# Minibinder mutations against PilT

The target was the bacterial twitching motility protein PilT.

Target sequence: MAPPAVIDTNVLIAGLLARDPQSPPVRIVDGMLARNFRYLLSLPLLVEYRSVLLRARIRQLHGLGDAEIDGLLEALVANALLQEPIPTLDEDPPDPGDRHLWLLLGARPGALLVTGDTALLRNPPSFASVVSPATFIGLTSNLTP

Starting binder: MKVKYMFIVIIRFLKPGDERNKIKIFIAESEEEVMKMAKKHFPDDFEKKEGIEVEIKAQEIEENQ

Structure prediction before any mutation:
């Protein structure tokens, strides 16, 4: 079994906005919607997804209305492993706003974070792997569903 | 100074089969408000009650912006 993934918001956004259907973020979001791999969602992460998708500049790029955004999020929840984050952690990410990701990763041993954020890629927590979208696609292509 | 929550209402069907969970997101101030909205959105499911389980999850949000 492949380890469950935590999909950072920037990957979701890139996958919804990218024009190339073969780009790793597009393939990741398609995989989430097709249930091709296990992924975790916490409520804080889902709220972040919603918040970013509702920003005016982001809306102009994807063109989805409020109902379409919520429908997408509902579909993502339906395929997710809903995971309660751990309440505390001794490590902090480079940006305090990403603390909820560390708390989610800490709740499930073996989970990995998929992100396009180079600060997170260069500064992973001691207890979980952080990989790029391209690296993640390579991992899932080597594993039979 | 209103506190708003994102609520996820999940209707789980307890028997095996093709019935998939029904999920709806609501923005509301209380669970009581959400239950009224959910019953309006899923009227047939809430009227039948047998063979289902309703789960409600909530996360506080900052929606003053």

All structures were computed, and each mutation's effect was judged from the predicted interface rather than measured.

## M6A and E63Q

M6, on the binder's first strand, lay against target L46 and V47, while loop residue E63 had no steady partner. The mutant underperformed the starting design in silico. It had no reliable pose, so the cause is uncertain, though alanine may have left the hydrophobic patch uncovered.

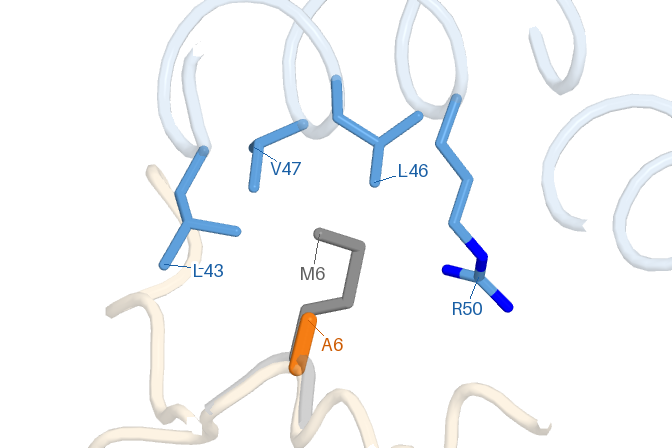
M6A overlaid on the earlier pose near target L43, L46, V47 and R50, with the old side chain gray, the new one orange and target residues blue. Dashes in these pictures mark polar contacts in a single prediction; the text follows the consensus of the predictions, so the two can differ.

## M6W and K57V

Here M6 was changed together with third-strand K57, which rested on target L43 and L82. The mutant ranked lower and could not be placed confidently. Tryptophan may have been too bulky, or valine too short to replace lysine's long hydrocarbon stem.

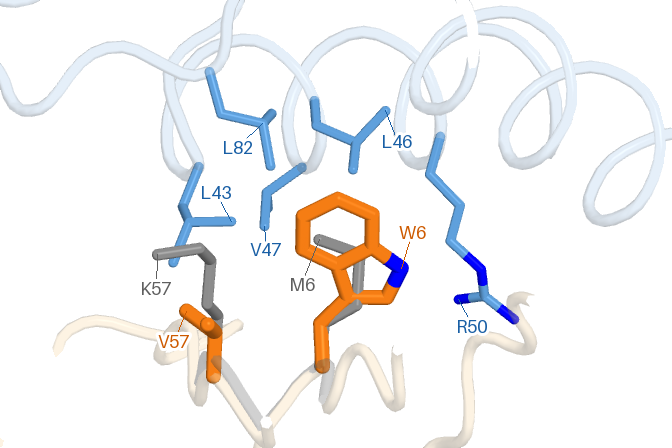
M6W and K57V overlaid on the earlier pose near target L43, L46, V47 and L82.

## I25V and I27V

On the second strand, I25 touched target L73 and E74 and made a backbone hydrogen bond to E74, while I27 leaned on target R50. The modelled interface deteriorated, leaving no dependable pose. Each mutation removed a methyl group, which may have loosened the fit.

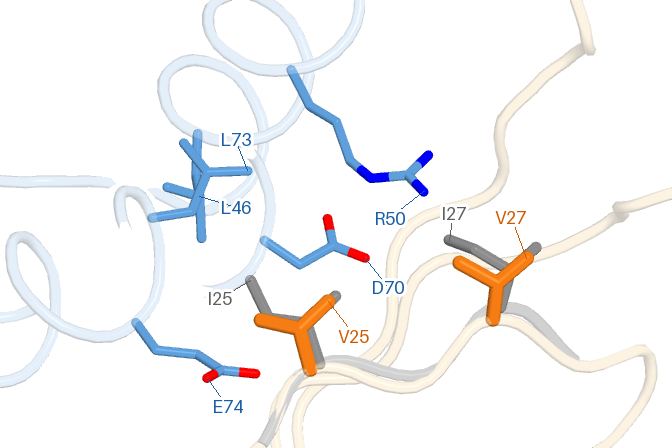
I25V and I27V beside target R50, L73 and E74.

## N21P

Binder loop residue N21 had no lasting target contact. The proline mutant ranked higher and became the working design. P21 only grazed target A78, so the gain may have come from proline stiffening the loop.

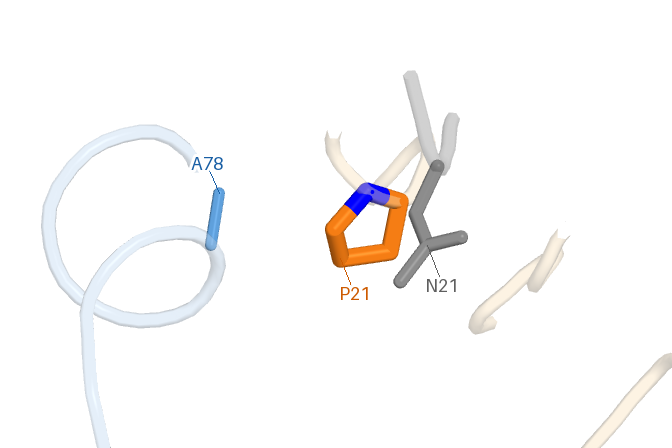
N21P beside target A78.

## R20Y, K24H, K57W and I61V

R20 sat near the like charge of target R35, and K24 formed a salt bridge with target E74. K57 rested on target L43 and L82, and I61 on target V47. The mutant was predicted to bind much more weakly and had no trustworthy pose. Losing the salt bridge or crowding position 57 could have contributed, but neither was tested alone.

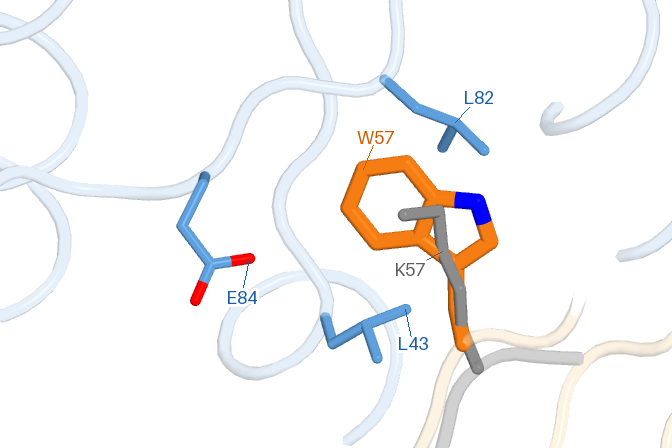
K57W beside target L43, L82 and E84.

## I25F

This mutation changed only I25, the binder's contact with target L73 and E74. It ranked far below the working design. No convincing pose emerged, suggesting that a rigid aromatic ring did not fit where isoleucine met the target helix.

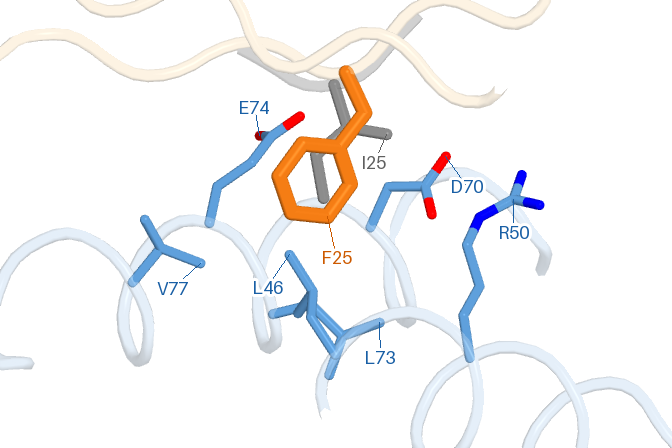
I25F among target L46, L73, E74 and V77.

## R20I, I23V, S30T and E31K

R20 faced target R35, and second-strand I23 lay across target E74, V77 and A78. S30 and E31 had no steady partners. The mutant outperformed the working design in silico and replaced it. I20 settled against target R35 and A78, V23 kept the same partners, and T30 and K31 made no lasting contact. Trading charge repulsion for nonpolar contact plausibly helped, although no mutation was isolated.

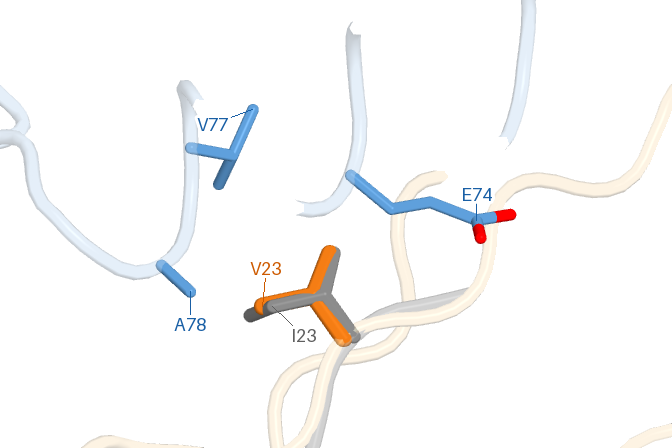
I23V beside target E74, V77 and A78.

## P21W and N64I

P21 now rested on target A78, and N64, in the binder's tail, brushed target L54. The mutations were expected to reduce affinity. Neither new residue held a target contact, and K57 lost its contact with target L82. Giving up proline may have undone its effect on the loop, though N64I could also have mattered.

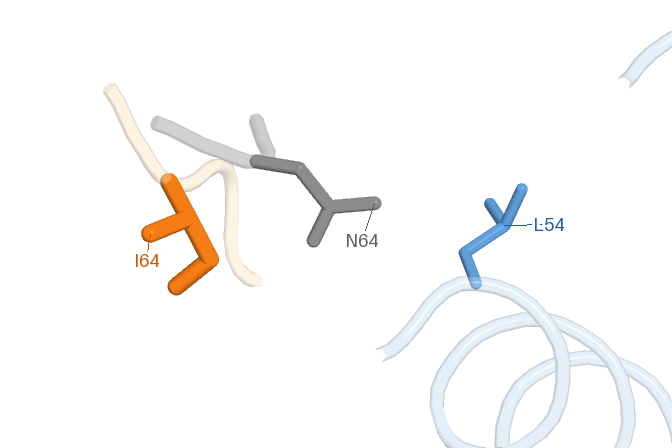
N64I near target L54.

## I8V and I61V

First-strand I8 touched target L43 and L46, and loop residue I61 touched target V47. The mutant ranked about level, and the working design was kept. V8 only skimmed target L43, L46 and V77, while V61 stayed on V47. Binder I10 gained contact with target V77, perhaps offsetting the looser fit.

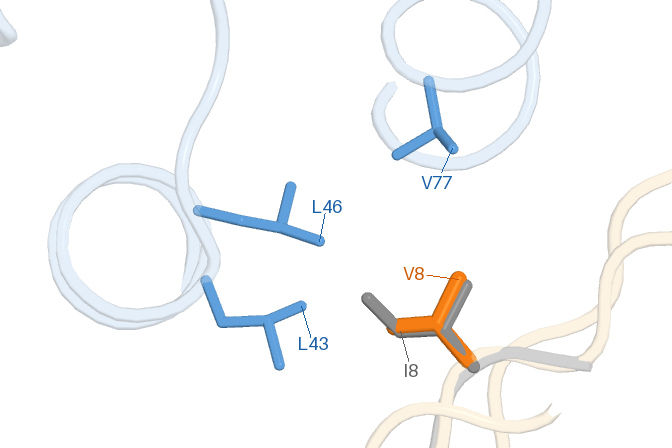
I8V beside target L43, L46 and V77.

## V23Y and A58K

V23 sat against target E74, V77 and A78, and third-strand A58 just reached target L43. The modelled interface deteriorated sharply, with no reliable pose. Tyrosine may have overfilled a site that accepted isoleucine and valine, or lysine may have been unwelcome beside the target's leucine.

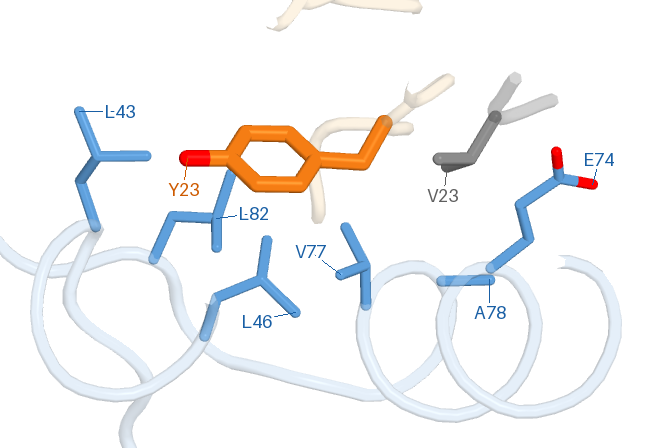
V23Y beside target E74, V77, A78 and L82.

## M6L and F13S

M6 covered target L46 and V47, whereas F13, further along the strand, had no steady partner. The mutant was predicted to bind more tightly and became the working design. L6 retained only target V47, I8 lost target L46, and S13 made no lasting contact. These contacts did not explain the gain, which could have come from either mutation.

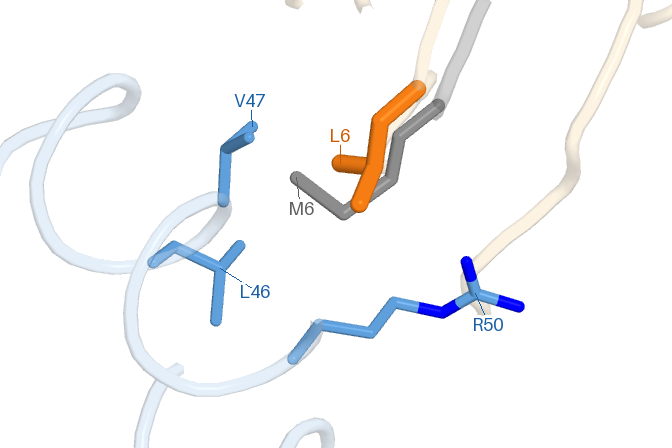
M6L beside target L46, V47 and R50.

## K57Q and A58V

K57 lay along target L43 and L82, with A58 at the edge of L43. The mutant underperformed in silico. Q57 only brushed both leucines, and V58 remained marginal. I8 regained target L46, but L6 lost target V47. Lysine's reach and positive charge, near target E84, may have been missed, consistent with the other mutants that replaced it.

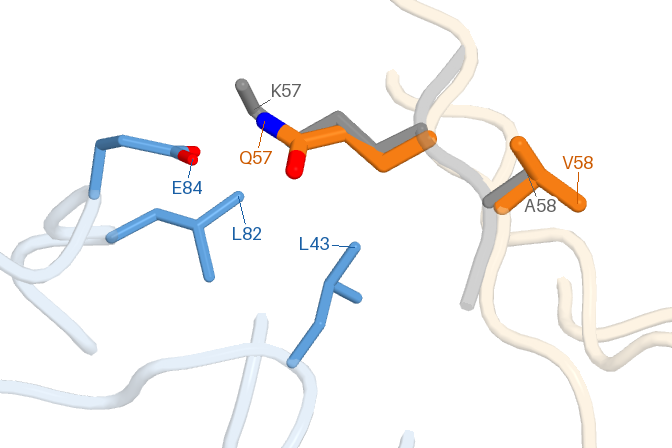
K57Q and A58V beside target L43, L82 and E84.

## K48H and G51N

Neither of these binder loop residues made steady contact with the target. The modelled interface improved, and both mutations were carried forward. H48 and N51 also stayed clear of the target, so any benefit was presumably indirect, perhaps through the binder's fold.

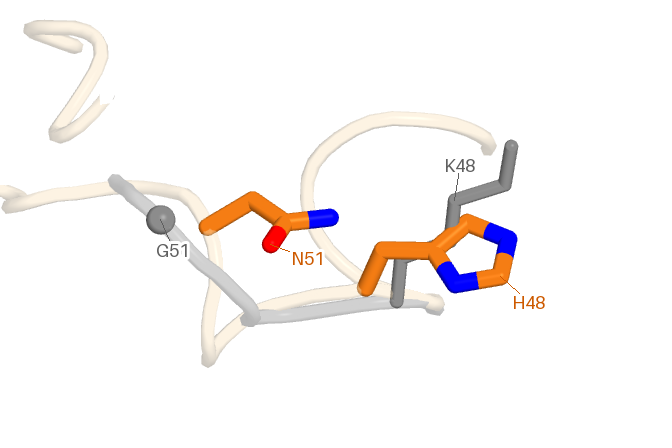
K48H and G51N, with no target residue close enough to draw.

## I20Y and I25H

I20 rested on target R35, while I25 held target L73 and E74. The mutant ranked far lower. Y20 and H25 kept those partners, but the backbone hydrogen bond to E74 disappeared. P21 lost target A78, and V23 traded target E74 and A78 for L82, while L6 and I8 picked up target L46. A ring at position 25 may have displaced the second strand, in keeping with I25F, although tyrosine at 20 had also appeared in an earlier poor mutant.

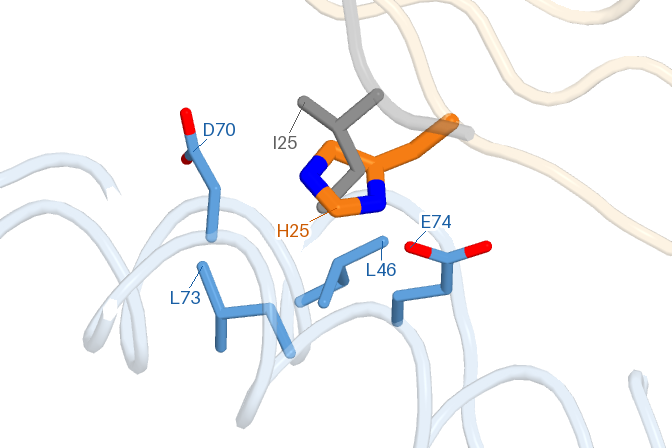
I25H beside target L46, D70, L73 and E74.

## K15V and E47K

Binder K15, in a loop, and E47, in the second helix, had no steady target partners. Predicted affinity was essentially unchanged, and the mutations were not kept. Neither new residue engaged the target, which probably explains why the charge changes mattered little.

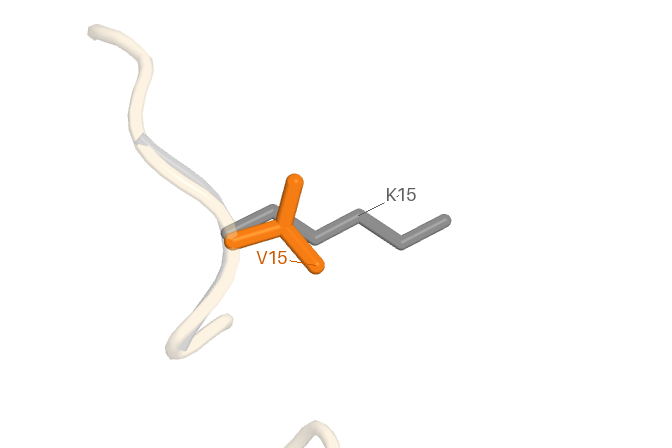
K15V, with no target residue close enough to draw.

## I8V and D18G

I8 now rested only on target L43, and loop residue D18 had no lasting contact. The mutant performed comparably in silico, so the working design stayed. V8 again skimmed target L43, L46 and V77, and G18 made no steady contact. Position 8 appeared to tolerate a slightly smaller side chain.

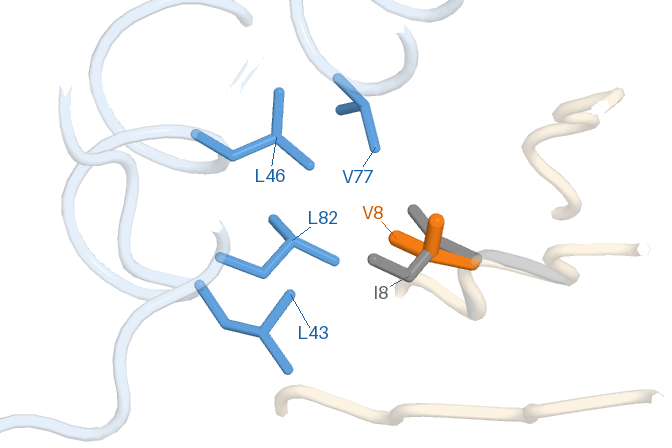
I8V beside target L43, L46, V77 and L82.

## The resulting design

The best design carried M6L, F13S, R20I, N21P, I23V, S30T, E31K, K48H and G51N. It ranked far above the start, with a confidently predicted interface.

Final binder: MKVKYLFIVIIRSLKPGDEIPKVKIFIAETKEEVMKMAKKHFPDDFEHKENIEVEIKAQEIEENQ

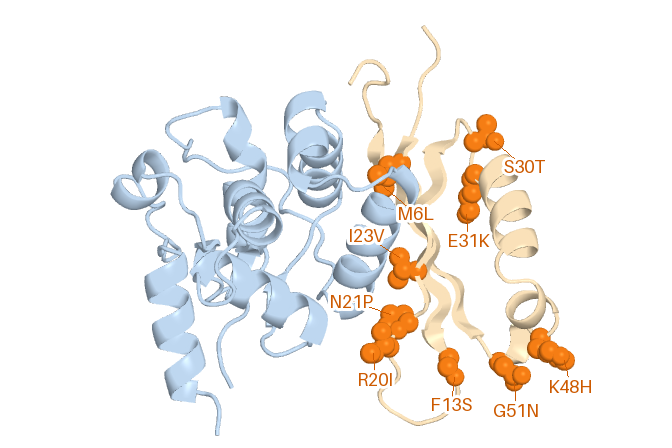
The final complex, with the target pale blue, the binder pale orange and side chains that differ from the start shown as orange spheres.

## What the predictions favor

The predictions favored modest aliphatic side chains on binder strands lying across the target's helices. The clearest preference was for isoleucine at 25, against target L73 and E74, with its backbone hydrogen bond intact. Beside it, valine or isoleucine at 23 covered target E74, V77 and A78, and I27 met target R50. Binder L6, I8, Q59 and I61 covered the target's L43 and V47 patch, with valine tolerated at 8 and 61.

The best design kept two lysines: K24 paired with target E74, and K57 lay over target L43 and L82 while forming a salt bridge with E84. In the binder's loop, proline was favored at 21, and isoleucine at 20 avoided placing a positive charge beside target R35.

The predictions argued most directly against a ring at binder position 25. Aromatic residues at 6, 20, 21, 23 and 57, alanine at 6, and replacement of either lysine also appeared only in lower-ranked mutants, though always alongside other mutations.